Engineer: The target is ecotin from Campylobacter: MRKSVFFFLLPLFLFGGEAQKQLNVFQLTPSKMPPQQFKVEAIFSKEIKADCNDAYLIGGKIEQKEGSDGLYYEFSGGDELAQTLMLCDGKKQKRRIYYELTHPFAYDGGEIRILAPKDVKVELKIYELVESKEPKIRKMK

The starting binder is a 63-residue miniprotein: EPQLREADGTVELDGERYRAHAAVLFDGDTAIVYLFIFDEDDNVTVRPWTAPRDDRRLWIIRR

Here is the predicted structure of the unmutated complex.
Amino acid sequence: MRKSVFFFLLPLFLFGGEAQKQLNVFQLTPSKMPPQQFKVEAIFSKEIKADCNDAYLIGGKIEQKEGSDGLYYEFSGGDELAQTLMLCDGKKQKRRIYYELTHPFAYDGGEIRILAPKDVKVELKIYELVESKEPKIRKMK
Amino acid sequence: EPQLREADGTVELDGERYRAHAAVLFDGDTAIVYLFIFDEDDNVTVRPWTAPRDDRRLWIIRR
């Protein structure tokens, strides 16, 4: 009588900072205004346990890529922080901390596709030009 | 009761990045900063200064 023992070896290759990615898709509402009237900026953030210090994430990267379904962008970034050195009460809370990196897009009335890790929140900030002002020119007294 | 906070990392000074160790001594409303800056050869420059306890001007990139 023989006992068969199967060891299921889990893959030991865990890559810190490498998470499964998901495709973030934005549909821009068509506009009668020309694209130059808009500023579109992608921003990236994560929830991180942090104290009362100011912080931002560094090391974000974004690359334009071609996939089977057309153009997309791939965001990568780790958990490296820039922080201030204030004395905090030692309590850490989940805070949304933003990457320093941002990425501009044209407002072309189409689809924007950004592949990013699942723990990275991707947002578009969309601005419309309100006014352009010309200065009055004066000589300095 | 003074409190000490320390961090190792990288600082940016005049557009250049340096490996650094910061030691910040908090005493009441005052913080005394000791910034240890290392060059490529591990020579150390120490830059001390005094700041308010809630000073937000020193930034360090943590490892």

Where do they meet?

Analyst: Along the target's L81 to T84 strand and the following loop, which carries L85, M86 and L87. The binder's sixth strand pairs with the target's, I60 and R62 making backbone hydrogen bonds to Q83 and L81, while its W59 and I61 cover the adjoining surface. Binder R5 and R56 form salt bridges with target D51 and D54. All structures and binding effects here are model predictions, with no experiment behind them.

Engineer: What happens with Q3N and D54N in the binder?

Analyst: The mutant is less likely to bind, by the model. Binder Q3 rests on target L87, binder D54 only grazes M86, and afterward the complex has no reliable placement. Asparagine may be too short to reach L87, but the swaps aren't separated.

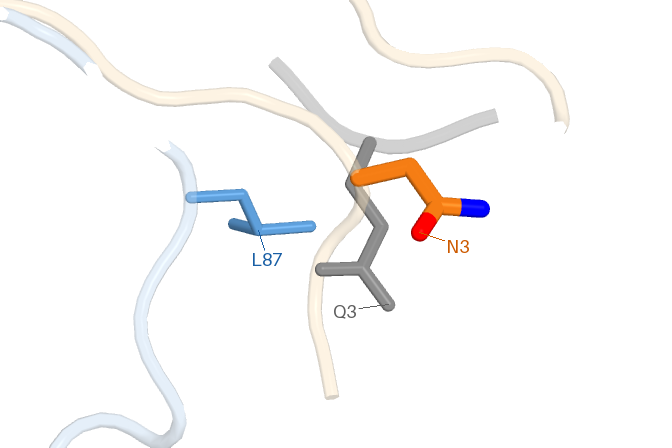
Q3N beside target L87, with the old side chain gray, the new one orange and target residues blue. Throughout, dashed lines are the polar contacts of just the one model drawn; the text counts only contacts that most of the models share.

Engineer: And W59S with R62W?

Analyst: A large predicted loss, with no dependable docking. Binder W59 spreads across target D54 to Y56 and A82 to T84, an area serine is probably too small to cover. Binder R62's backbone bond to L81 could in principle survive a new side chain.

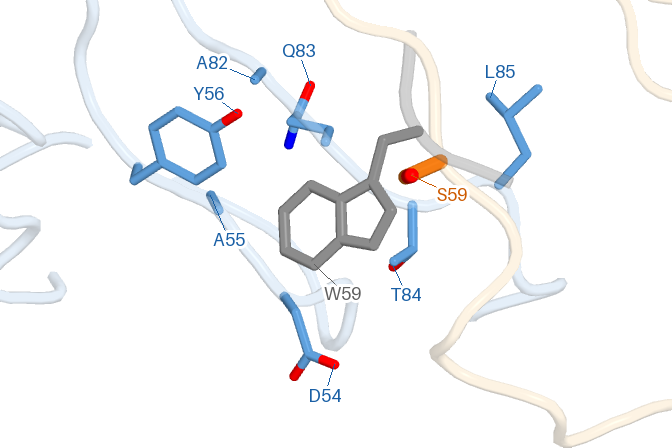
W59S laid onto the earlier pose, with target D54 to Y56 and A82 to L85.

Engineer: How about R5I and I60A?

Analyst: The calculation strongly disfavors them and cannot settle on a pose. Isoleucine lacks the charge binder R5 offers target D51, and alanine has less surface than I60 to lay against target L85. Either could matter.

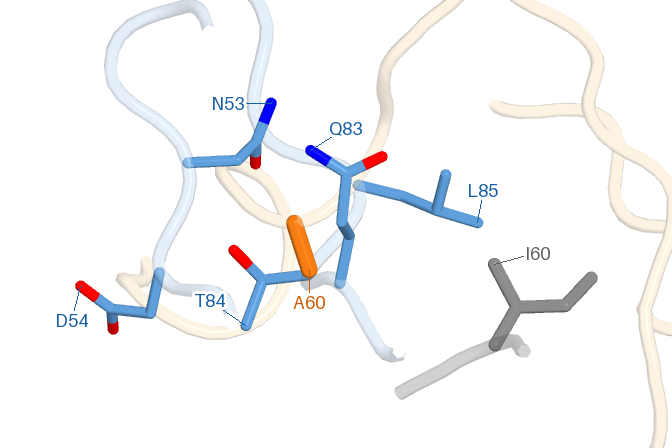
I60A laid onto the earlier pose, near target N53, D54 and Q83 to L85.

Engineer: What do D8S and D54N do?

Analyst: They give a predicted gain, and this mutant becomes the current lead. The contacts don't explain it: binder position 8 has no lasting partner before or after, and 54 still just brushes target M86. Shedding negative charge may suit this acidic site. D54N is evidently tolerable here, which casts suspicion on Q3N in the earlier pair.

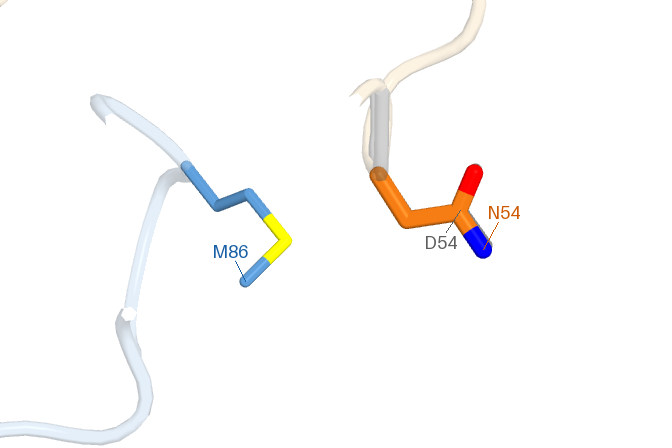
D54N next to target M86.

Engineer: On that lead, R5K and R56V?

Analyst: The modelled interaction gets much weaker, and the pose becomes uncertain. In the lead, binder R5 lies against target L87, while R56 bridges to target D54 and leans on M86. Lysine keeps the charge but lacks arginine's broad, flat tip; valine cannot form a salt bridge.

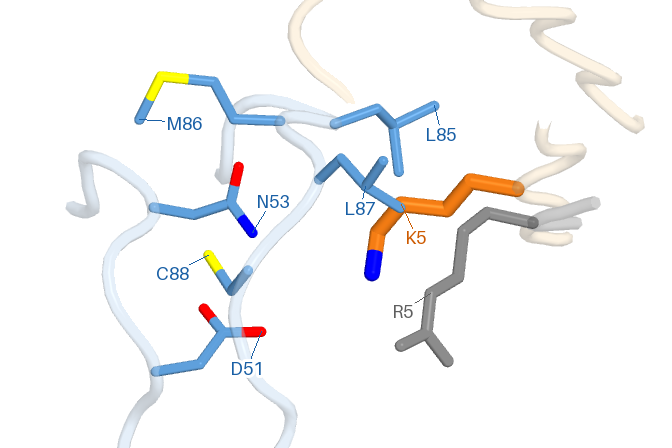
R5K among target D51, N53 and L85 to C88.

Engineer: A7P with R62L?

Analyst: That mutant is far less likely to bind, by the model, which finds no convincing arrangement. Binder A7 touches target L85, and R62 bonds to L81's backbone. Proline lacks a backbone NH and may distort the binder's first strand, though leucine could share the blame.

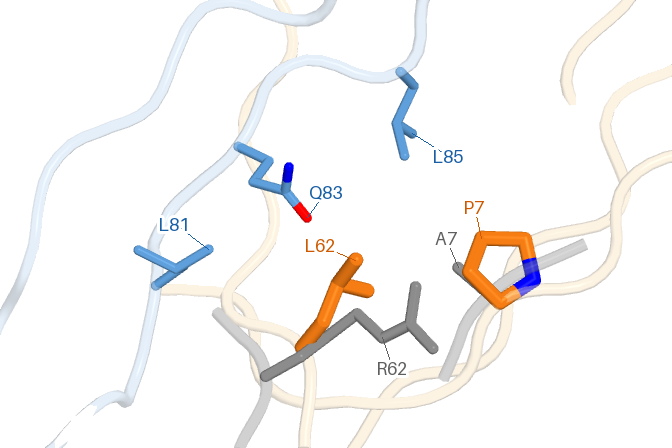
R62L and A7P with target L81, Q83 and L85.

Engineer: What about D55E and L58K?

Analyst: Heavily disfavored by the calculation, with docking unresolved. Binder D55 only skims target M86, and L58 skims Q83 to L85, so these light contacts explain little. Lysine's charge may sit poorly beside the greasy L85.

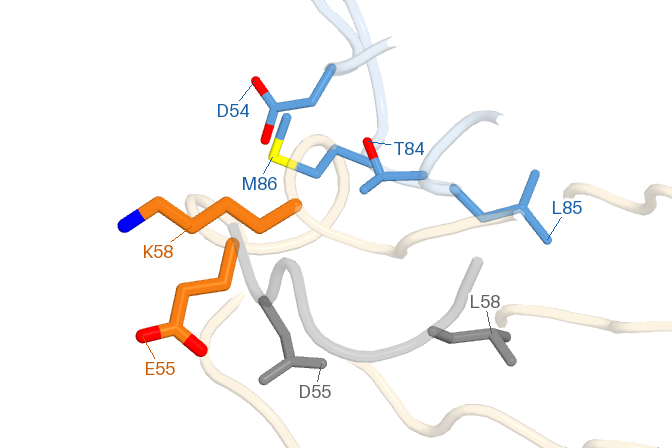
L58K and D55E laid onto the earlier pose, near target D54 and T84 to M86.

Engineer: And F26V with R62Q?

Analyst: The modelled interaction gets stronger, so both swaps carry forward. Binder V26 keeps phenylalanine's contact with target L87 but gives up M86, and Q62 preserves the backbone bond to L81. Elsewhere, binder R17 gains a salt bridge with target E80. That may help, although neither swap can be credited alone.

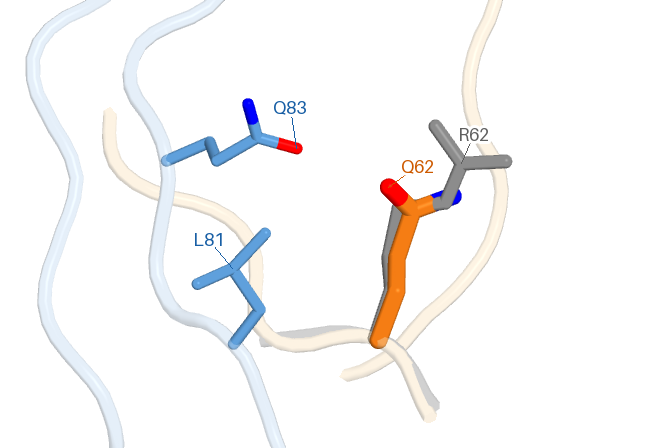
R62Q beside target L81 and Q83.

Engineer: How do D55M and L58I fare?

Analyst: They bring a steep predicted loss and no trustworthy pose. The original binder residues make only glancing contacts, D55 with target M86 and L58 with Q83 to L85. Since isoleucine is just as greasy as leucine, the loop's shape may be what suffers.

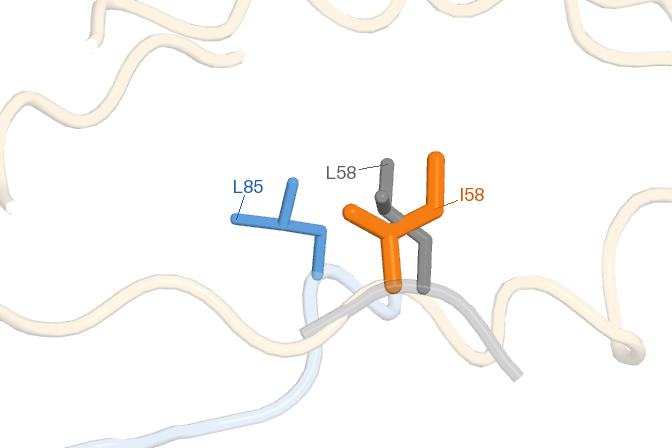
L58I near target L85.

Engineer: R56I and I60V?

Analyst: By the model, binding becomes much less likely, and the binder's position is unclear. Isoleucine cannot replace binder R56's salt bridge to target D54. Valine trims I60, which sits on target L85 and bonds to Q83's backbone. The charge looks like the bigger sacrifice, but that is an inference.

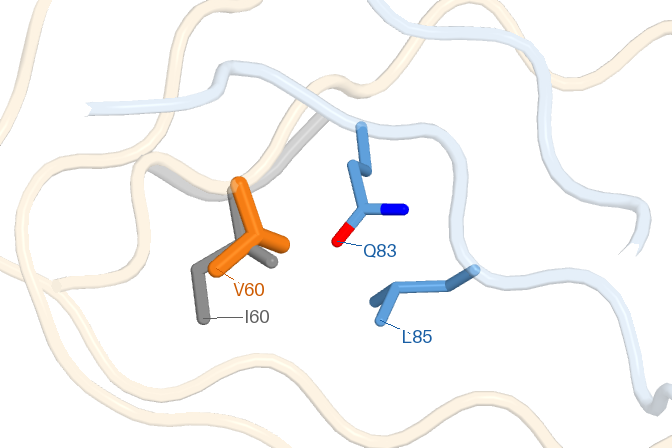
I60V with target Q83 and L85.

Engineer: What comes of I61F and Q62L?

Analyst: A large predicted loss, though the complex stays docked. Binder F61 retains target I58 and A82 but loses isoleucine's contact with E80, and the binder's R17 bridge to E80 disappears. Binder L62 keeps the L81 backbone bond and adds packing on Q83. The bulkier ring may fit this edge poorly.

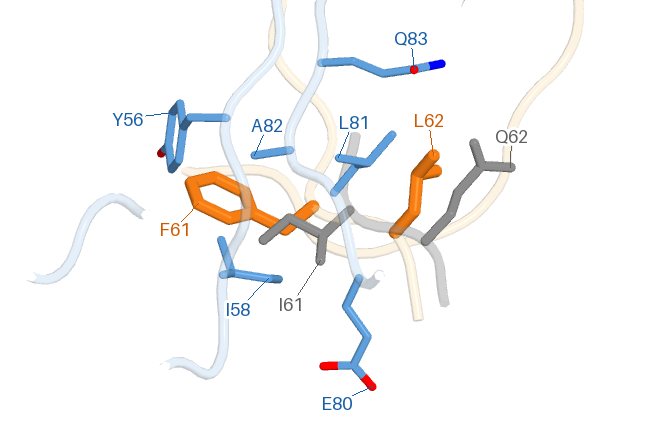
I61F and Q62L among target Y56, I58 and E80 to Q83.

Engineer: And W59H with I61L?

Analyst: The calculation comes out strongly against them, leaving no well-defined complex. Histidine is smaller and more polar than binder W59, which covers the patch around target Y56. Leucine branches differently from I61, which fits against target I58, E80 and A82. Both could loosen the packing along the paired strands.

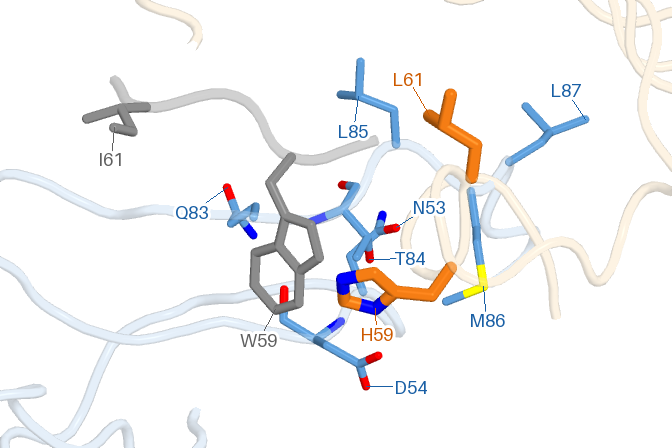
W59H and I61L laid onto the earlier pose, with target N53, D54 and Q83 to L87.

Engineer: N54L together with R56V?

Analyst: The modelled interaction weakens sharply. Binder N54's packing on target M86 gives way to faint leucine contacts with C52, M86 and L87. V56 lies on L85 and M86 but loses the bridge to target D54. Binder R57 takes over that bridge, L58 and Q62 gain hydrogen bonds to L85 and Q83, and R5 leaves L85. The rearrangement apparently fails to compensate.

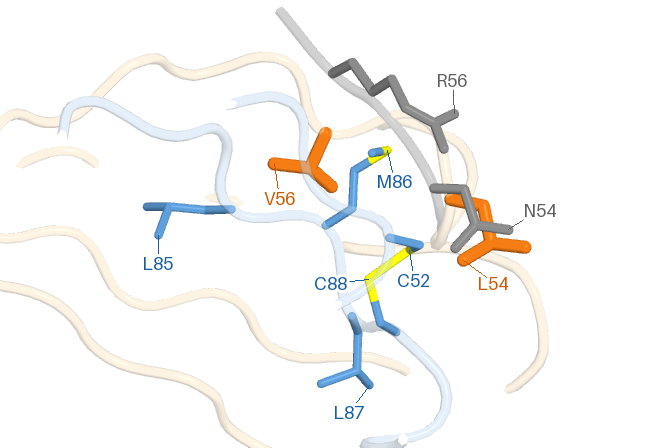
R56V and N54L, with the old binder laid onto the new pose, near target C52 and L85 to C88.

Engineer: What about R5H and R17A?

Analyst: This mutant is much less likely to bind, by the model, and has no clear pose. In the lead, binder R5 bridges to target D51, lies on L85 and L87 and bonds to M86's backbone, while R17 bridges to E80. Alanine and the shorter, mostly neutral histidine probably sustain neither bridge.

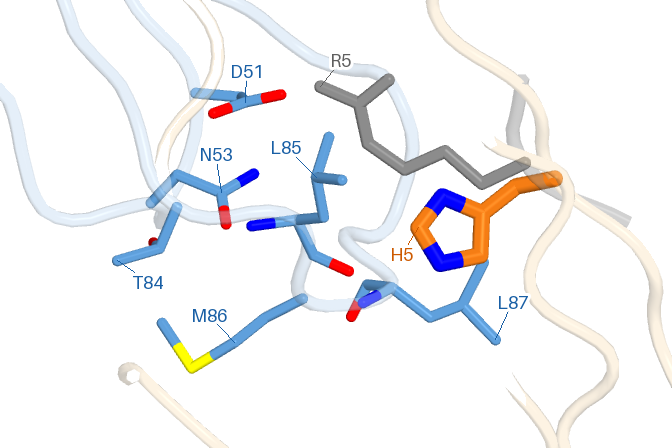
R5H among target D51, N53 and T84 to L87.

Engineer: V33T and P48T?

Analyst: The calculation favors them, making this the current lead. Neither binder position holds a contact with the target before or after, but binder R53 gains a salt bridge to target D89. The effect is presumably indirect: threonine suits strands, and replacing proline restores a backbone NH.

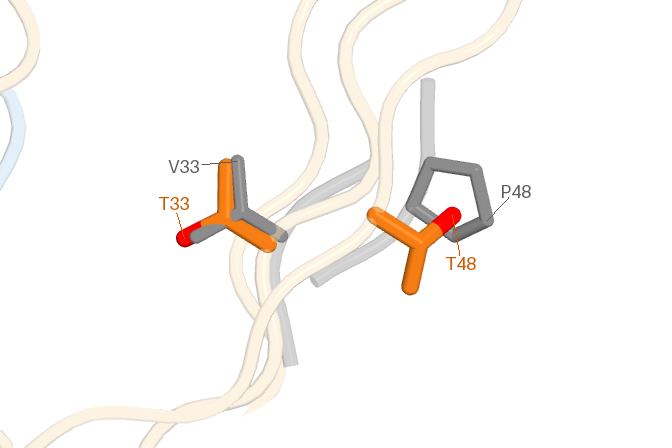
V33T and P48T, with no target residue close enough to draw.

Engineer: How does W59Y with I60V compare?

Analyst: It is a predicted loss. Binder Y59 touches the same target residues as tryptophan, and V60 keeps the Q83 backbone bond while picking up L85. Binder N54 gains packing on M86, and R5 shifts from L85 to L87. However, the bridges from binder R5 and R17 to target D51 and E80 vanish, and binder E12 nears target E100, a likely repulsion.

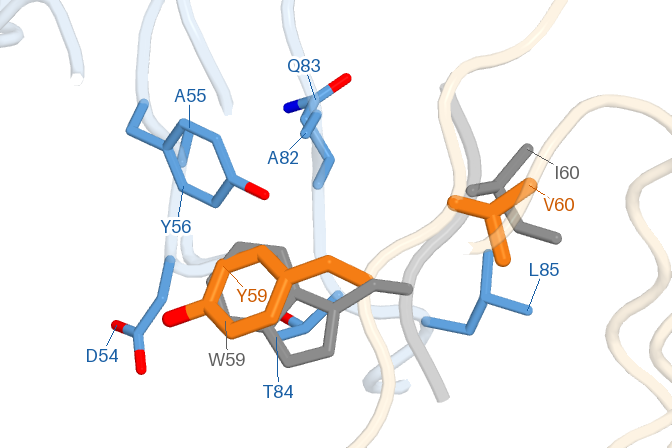
W59Y and I60V with target D54 to Y56 and A82 to L85.

Engineer: And N54Y with L58S?

Analyst: The modelled interaction becomes far weaker, with no reliable docking. Binder L58 rests on target L85 in this lead, and small, polar serine would probably leave it uncovered. Tyrosine adds bulk where binder N54 only brushes M86.

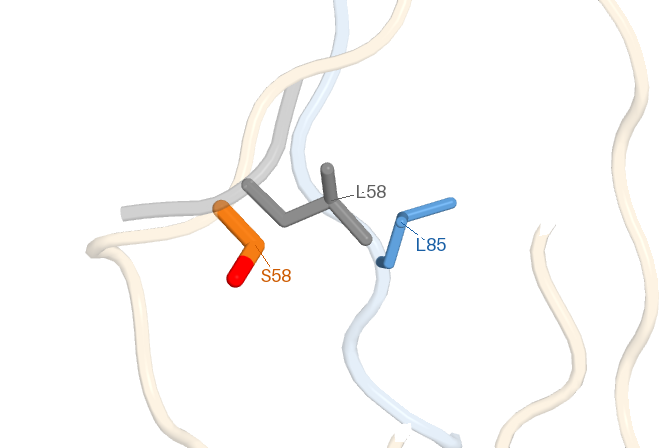
L58S beside target L85.

Engineer: W59H with I61R?

Analyst: Strongly disfavored by the calculation. Binder H59 keeps tryptophan's neighbors, and R61 retains target I58 and A82, trading E80 contact for a bridge to E100. Some packing appears elsewhere, but binder R5 loses target D51 and L85, and R17 loses E80. Touching the same residues need not mean fitting as well.

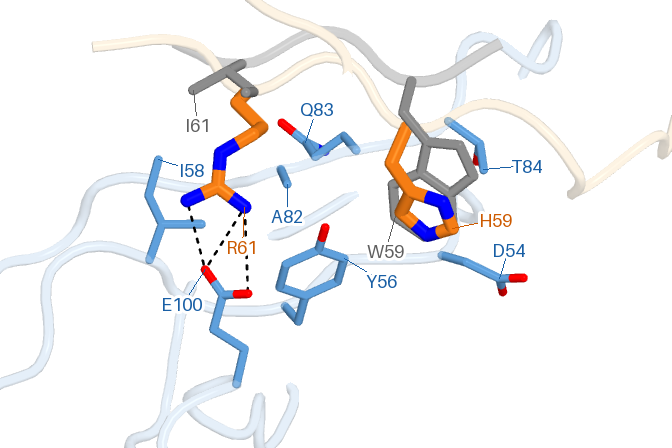
W59H and I61R with target D54, Y56, I58, A82 to T84 and E100.

Engineer: What do A22M and N54F give?

Analyst: A major predicted loss, and the placement turns doubtful. Binder A22 and N54 make only slight contact with target L85 and M86, respectively. The larger replacements may crowd the interface or the binder's own fold.

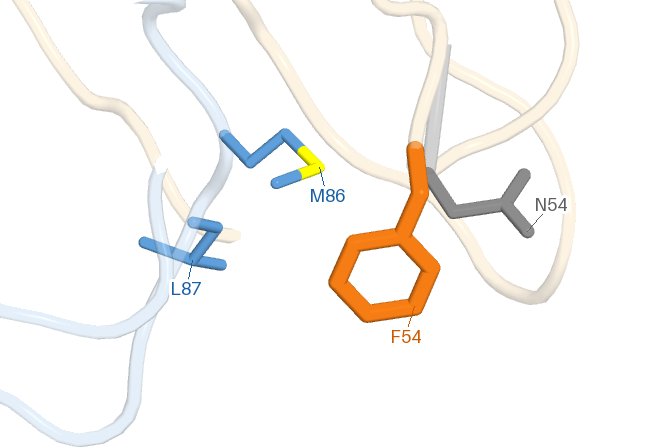
N54F near target M86 and L87.

Engineer: Which design comes out best overall?

Analyst: The one carrying D8S, F26V, V33T, P48T, D54N and R62Q. By the model it is far more likely to bind than the start, with a confidently predicted interface: EPQLREASGTVELDGERYRAHAAVLVDGDTAITYLFIFDEDDNVTVRTWTAPRNDRRLWIIQR

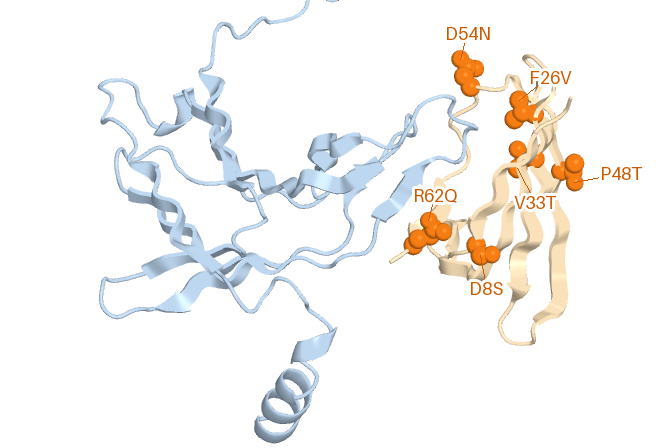
The final complex, target pale blue and binder pale orange, with side chains that differ from the start as orange spheres.

Engineer: So what does this target want from a binder?

Analyst: The predictions favor strand pairing from binder positions 60 and 62 to target Q83 and L81, with tryptophan at 59 over the Y56 patch and isoleucine at 60 and 61. Around target L85 they favor modest nonpolar side chains, binder A7, V24 and L58, with Q3 and V26 against L87. They also favor arginines facing the acidic rim: binder R5 to target D51, R56 to D54, R53 to D89, and R17 and R63 to E80.

Mutants that shrink W59, replace R5, R56, L58 or I61, put proline at 7, or place bulky hydrophobic residues at 54 or 62 all fare worse in the calculation. Because swaps come in pairs, each of those cautions is an inference. The predicted gains come from peripheral changes that leave the central packing and strand pairing intact.